User: The target is probable 5-hydroxyisourate hydrolase R09H10.3 from Caenorhabditis elegans: AVPTASISAHVLDISGGSPAGGVQILAYIQQNDDWTKIGSEFTQDNGRVDWVSPDFTLIPGTYRLVYITEPYYKAKNVESFYPYVEVVFNIRDATQHYHVPLTLSPWGYSTYRGS

The starting minibinder is: GEIELLYYDDYLYMFAFEDEDSGLTIYFILDYYEDPNTGDDVYELEVIIYKGNEQVEVVVIFN

Modelled complex:
């Protein structure tokens, strides 16, 4: 289990039929109309990052995760429609845990708020 | 068509079903985990439907 007051993610390669390991996830918070970088982590072999911003104490605000997906597919010699995927979301209660998964293929993706 | 297990571990199952007549591939992603906010057991099912290289439908079901 991951701690409360945190943001976790995972990346699943649906067309490849496996989690996507080694995918970089950049995390940002919006401050003064700019994006401030708060983390840079790589997915584990099981496709997960337990804490995208381990040195940042969550506060209410607008967050952005950038999943750097193209290198993952290039390493598999697969051409992907997406150079990267961005997900922007609001956190109003910074004491809770938020999970932001990305289910990915070369031609589509989905995301939702998990737990 | 037949259901194929693509991946599993302690918390995740991924299945696919390919219907040759319609050309649809249906992916099932079943997550099981403990909700860090409440401590309750949670099951989530994501169903993703493709036709060829086109993502046609996504449904997420919480329990």
């Amino acid at each position: 289990a991951v701690p409360t007051a945190s943001i976790s993610a995972h990346v699943l390669d649906i067309s490849g039929g496996s989690p996507a390991g080694g995918v970089q996830i950049l995390a940002y918070i919006q401050q003064n109309d700019d994006w401030t970088k708060i983390g840079s982590e790589f997915t584990q072999d099981n496709g997960r990052v337990d804490w995208v911003s381990p040195d940042f104490t969550l506060i209410p605000g607008t967050y952005r995760l950038v999943y750097i997906t193209e290198p993952y597919y290039k390493a598999k010699n697969v051409e992907s429609f997406y150079p990267y995927v961005e997900v922007v979301f609001n956190i109003r209660d910074a004491t809770q845990h938020y999970h932001v998964p990305l289910t990915l293929s070369p031609w589509g993706y989905s995301t939702y708020r998990g737990s | 068509g037949e259901i194929e297990l693509l991946y599993y571990d302690d918390y995740l199952y991924m299945f696919a079903f390919e219907d040759e007549d319609s050309g649809l591939t249906i992916y099932f992603i079943l997550d099981y985990y403990e909700d860090p906010n409440t401590g309750d057991d949670v099951y989530e099912l994501e169903v993703i439907i493709y036709k060829g290289n086109e993502q046609v439908e996504v449904v997420v079901i919480f329990n």

Reply: All structures and binding effects here are computed, and would need experiments to confirm them.

User: Should binder I29V/D31E/E46V be considered a gain-of-binding mutant?

Reply: No, predicted binding is about the same. Binder E31 keeps the salt bridge to target R48 and adds a hydrogen bond to target H10. However, the valines give up packing and hydrogen bonds around target T103, possibly offsetting that gain.

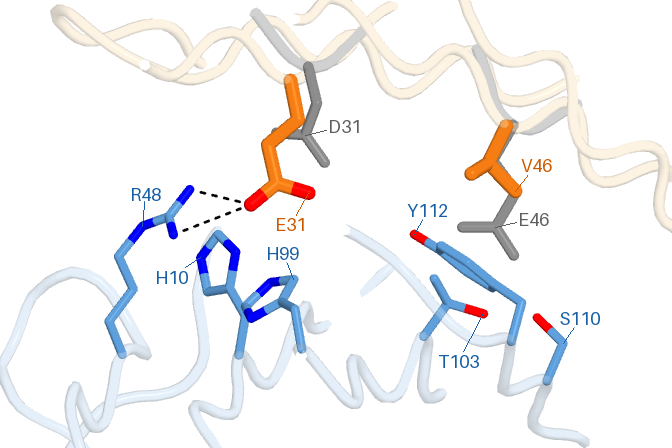
D31E/E46V near target H10, R48 and T103, with old side chains gray, new ones orange and target residues blue. Here and below, any dashes link polar atoms that lie close in one sampled model; some don't hold up in repeat predictions, and the text doesn't count them.

User: Is the binder improved by Y50F/N53K?

Reply: It appears not; predicted binding worsens slightly. Without its hydroxyl, binder residue 50 loses hydrogen bonds to target S105 and G108, resting against I14 and S105 instead. Binder residue 53 still touches target W107.

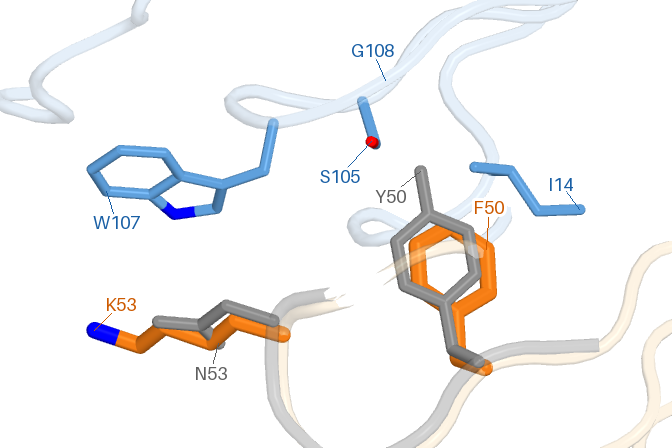
Y50F/N53K near target I14, S105, W107 and G108.

User: How would you characterise the impact of M14H/E44Y/Y50K on the bound state?

Reply: It is predicted to be greatly destabilised. The original side chains contact target I14, Y112 and W107, among others. No reliable pose emerges, so lost nonpolar packing is only a possible explanation.

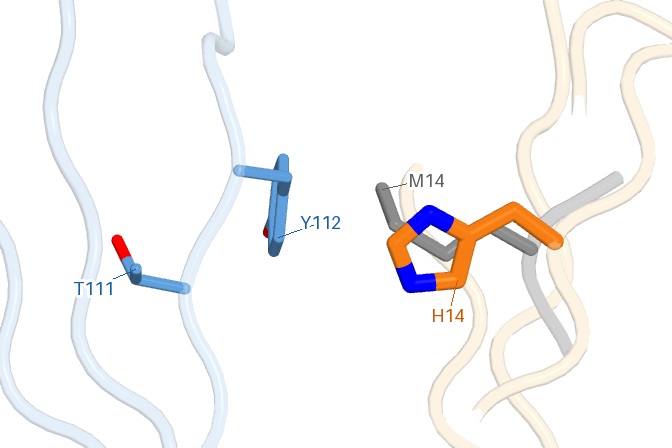
M14H near target T111 and Y112, with the old binder overlaid on the new pose.

User: Does I29V/P36A/E46V gain binding?

Reply: No, the predicted effect is neutral. Binder A36 meets target V2 and H97 as proline does. The valines again shed contacts with target T103, while new packing elsewhere may compensate.

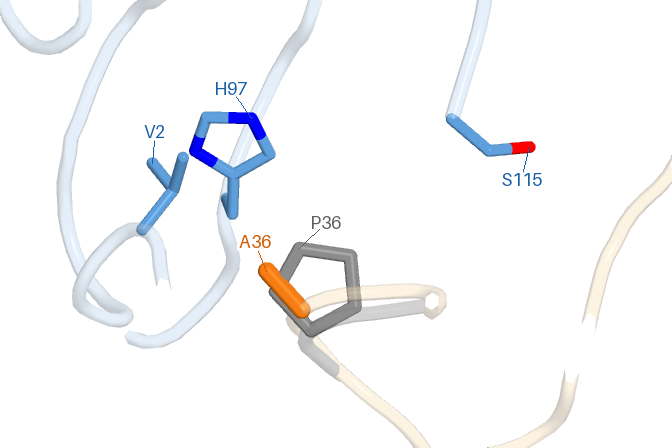
P36A near target V2, H97 and S115.

User: Does D31W improve the binder?

Reply: It appears so, slightly, in the predictions. Tryptophan trades the salt bridge with target R48 for packing against H10 and L12 and a hydrogen bond to Y112. Its broad ring may repay the lost charge pairing. This mutant becomes the parent sequence.

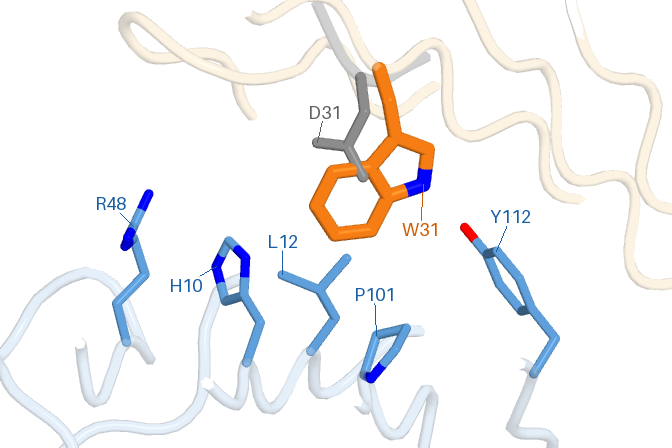
D31W near target H10, L12, R48 and Y112.

User: How does M14N/Y27Q affect the bound state?

Reply: The modelled bound state is destabilised. Both amides hydrogen-bond to the target backbone, but methionine's packing against target L12 and I14 disappears. Polar bonds seem a poor replacement on this hydrophobic patch.

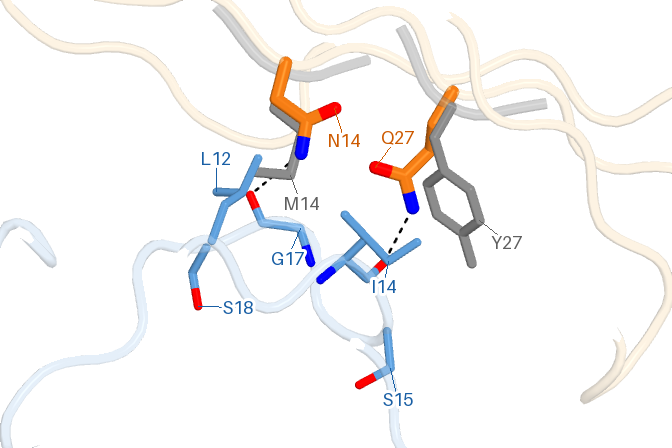
M14N/Y27Q near target L12, I14 and G17.

User: Is Y7G/N53V a gain-of-binding mutant?

Reply: No, it is predicted to lose binding. Glycine removes the ring lying against target S18 and P19, and may loosen the binder's first strand. Binder V53 retains contact with target W107, but neither substitution is isolated.

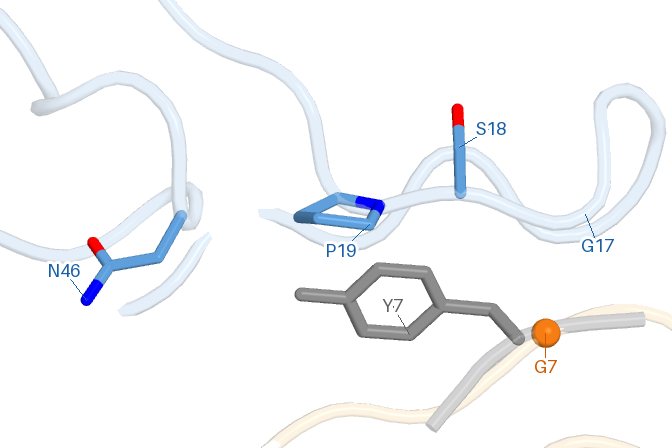
Y7G near target G17, S18 and P19.

User: Is the binder improved by I29V/W31I/N53D?

Reply: It appears not; computed binding hardly changes. Binder V29 and I31 only graze the target, while D53 stays against target W107. New hydrogen bonds from binder Y11 and D35 may balance the reduced packing.

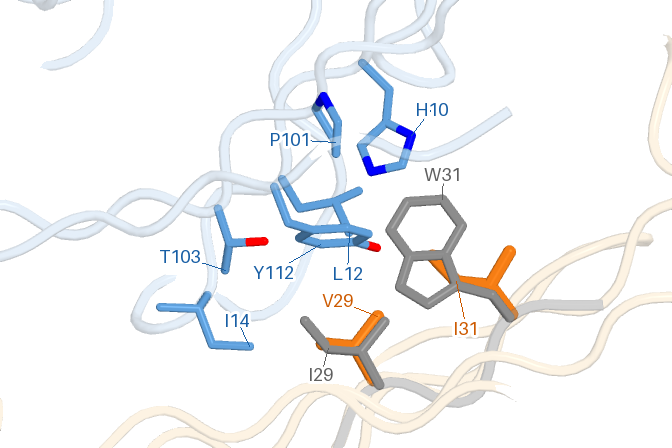
I29V/W31I near target H10, L12, I14 and Y112.

User: What does L12D/M14T/F62Y do to the bound state?

Reply: It is predicted to destabilise it severely. In the parent sequence, binder L12 and M14 cover target L12 and I14, and binder F62 meets target Y112. The mutant has no dependable pose, but charge and polarity plausibly suit that hydrophobic patch poorly.

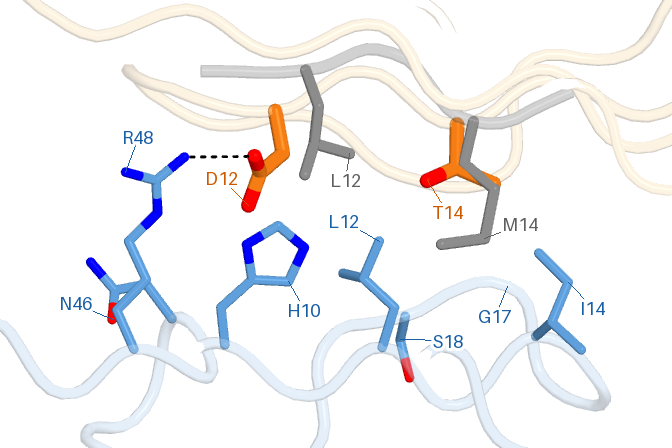
L12D/M14T near target L12, I14, G17 and R48.

User: Should W31E/F62R be considered a gain-of-binding mutant?

Reply: Yes, it gains predicted binding. Binder E31 restores the salt bridge to target R48 and hydrogen-bonds to H10. Binder R62 exchanges ring contact with target Y112 for a hydrogen bond to the R113 backbone. Either could contribute, and both enter the parent sequence.

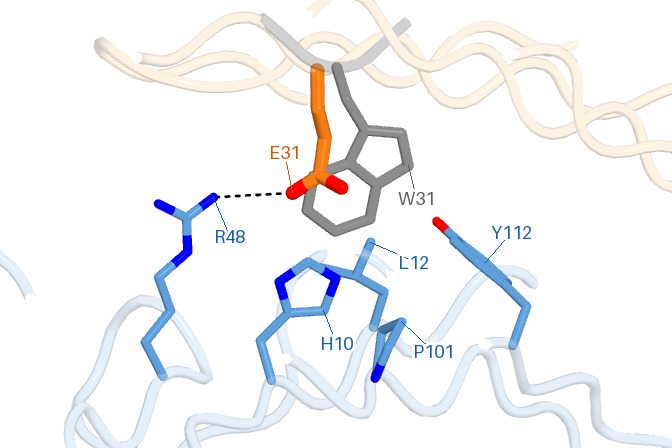
W31E near target H10, L12, R48 and Y112.

User: Does D35N/N53K/Q55M improve the binder?

Reply: It appears so, with a slight predicted gain. Binder M55 lies against target G108 and Y109, replacing a backbone hydrogen bond with nonpolar contact. The other two positions keep their contacts. All three substitutions join the parent sequence, their separate contributions unresolved.

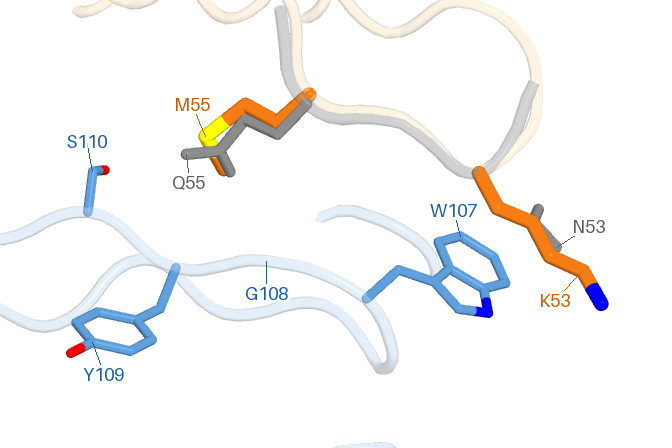
N53K/Q55M near target W107, G108 and Y109.

User: How would you characterise the impact of I29V alone?

Reply: The modelled bound state is slightly stabilised. Valine still touches target L12 but withdraws from I14 and T103, so the contacts do not explain the gain. The parent sequence takes up V29.

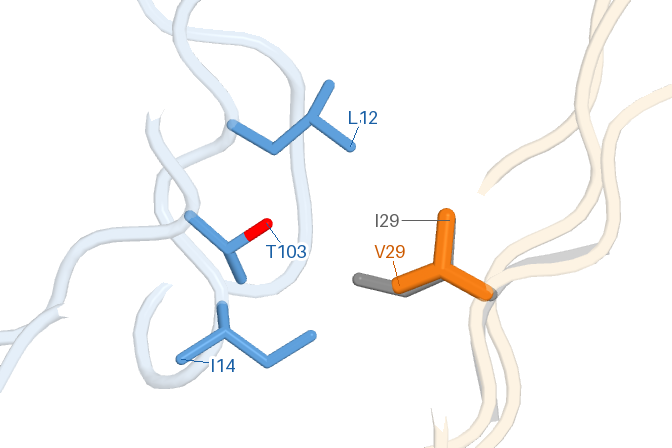
I29V near target L12, I14 and T103.

User: Does L12Y/E31G gain binding?

Reply: No, the computed effect is neutral. Glycine abandons target H10 and R48, but binder Y12 now packs against and hydrogen-bonds to both, apparently taking over glutamate's role.

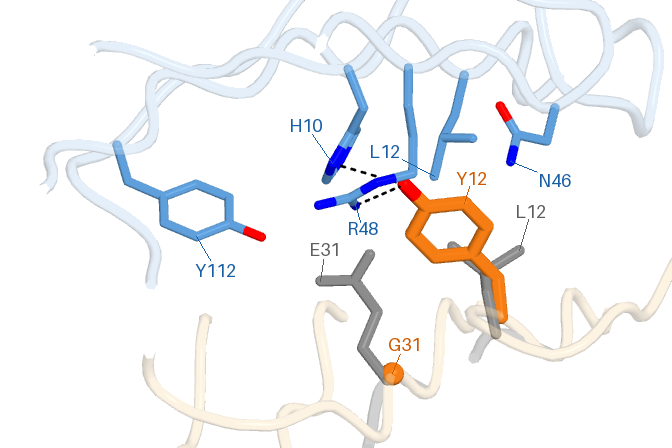
L12Y/E31G near target H10, L12 and R48.

User: Is the binder improved by Y50F alone?

Reply: It appears not; predicted binding stays level. The ring gives up a hydrogen bond to target S105 and contact with W107 for packing against I14 and S105, seemingly an even trade.

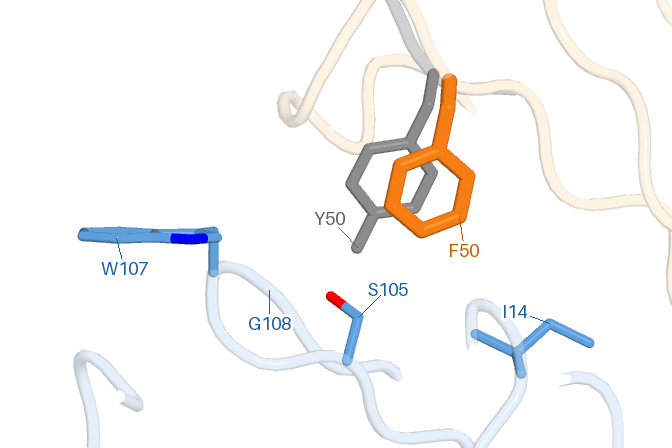
Y50F near target I14, S105 and W107.

User: How does Y11D/L24I/Y50F affect the bound state?

Reply: The predicted bound state is stabilised. Binder F50 makes the same trade that is neutral alone, suggesting its companions matter. Binder D11 only brushes target R48, though their charges could attract, and binder I24 makes no lasting target contact. The cause remains unclear, but this becomes the parent sequence.

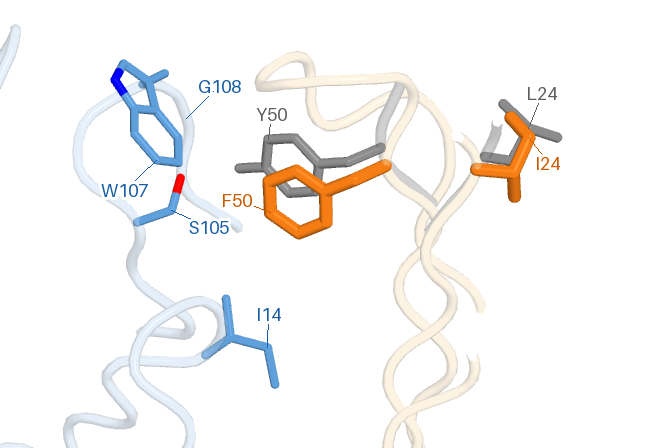
L24I/Y50F, shown with target I14, S105 and W107.

User: Is V47I/K53N/R62F a gain-of-binding mutant?

Reply: No, it loses predicted binding. Binder F62 returns to target Y112, forfeiting arginine's hydrogen bond to the R113 backbone. Binder N53 still meets target W107, and binder I47 stays off the interface. The lost bond may matter, though it is not isolated.

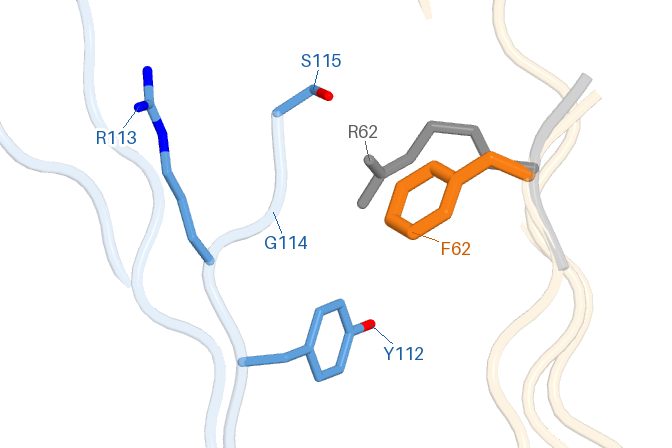
R62F near target Y112, R113 and S115.

User: Does E44F improve the binder?

Reply: It appears not; computed binding is essentially unchanged. Phenylalanine settles against target Y112, which glutamate only skims, but binder V60 loses its own contact there, perhaps cancelling the benefit.

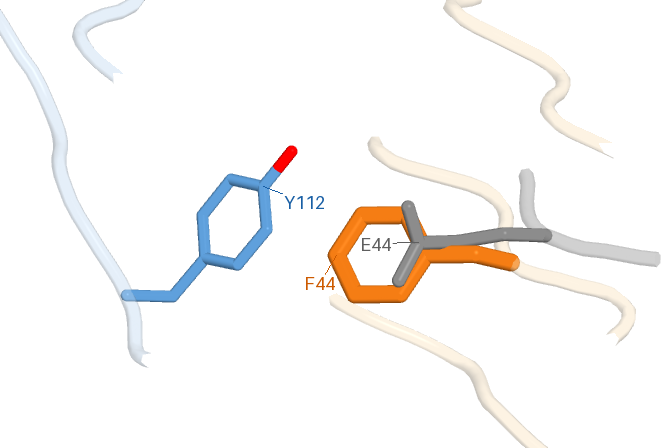
E44F near target Y112.

User: What is the impact of M14S/N35Q on the bound state?

Reply: It is predicted to be strongly destabilised, leaving no trustworthy pose. In the parent sequence, binder M14 spans target I14, G17 and S18, whereas binder N35 hardly reaches target S115. Serine may be too small and polar to replace methionine, although N35Q could contribute.

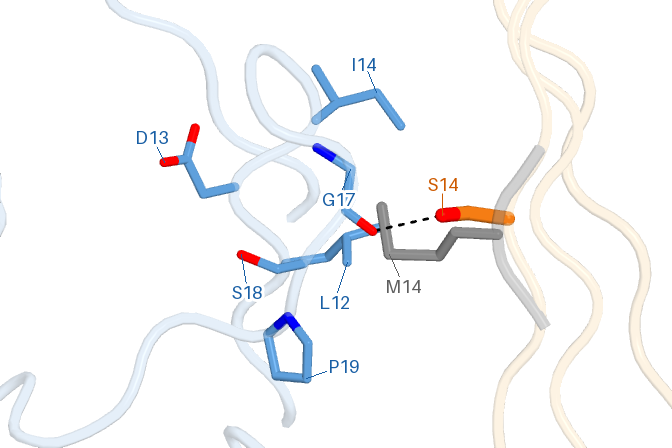
M14S near target I14, G17 and S18.

User: Which design is best overall, and what does this target want?

Reply: The best carries Y11D/L24I/I29V/D31E/D35N/Y50F/N53K/Q55M/F62R and is predicted to bind far better than the start, with a confidently modelled interface: GEIELLYYDDDLYMFAFEDEDSGITIYFVLEYYENPNTGDDVYELEVIIFKGKEMVEVVVIRN

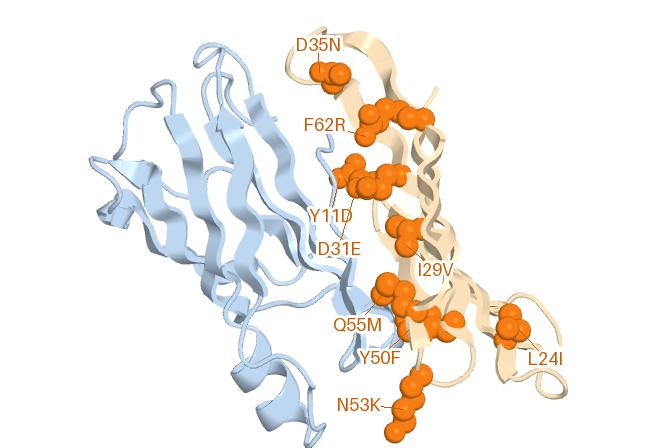
The final complex, with the target pale blue, the binder pale orange and substituted side chains as orange spheres.

The predictions favor a largely nonpolar sheet, with binder L12, M14, Y27, V29, I48 and F50 covering target L12 and I14, and binder Y7 against target P19. Binder M55, V58 and V60 extend the packing along target G108 to Y112.

Around this core, they favor polar partners: binder E31 for target R48, binder N37 for target Q96 and H97, and binder R62 for the target R113 backbone. Binder positions 31 and 53 accept varied side chains, and 50 accommodates tyrosine or phenylalanine.

The predictions argue against small or polar residues at binder position 14 and glycine at 7. Every mutant replacing M14 or Y7 loses predicted binding, although each also carries other substitutions.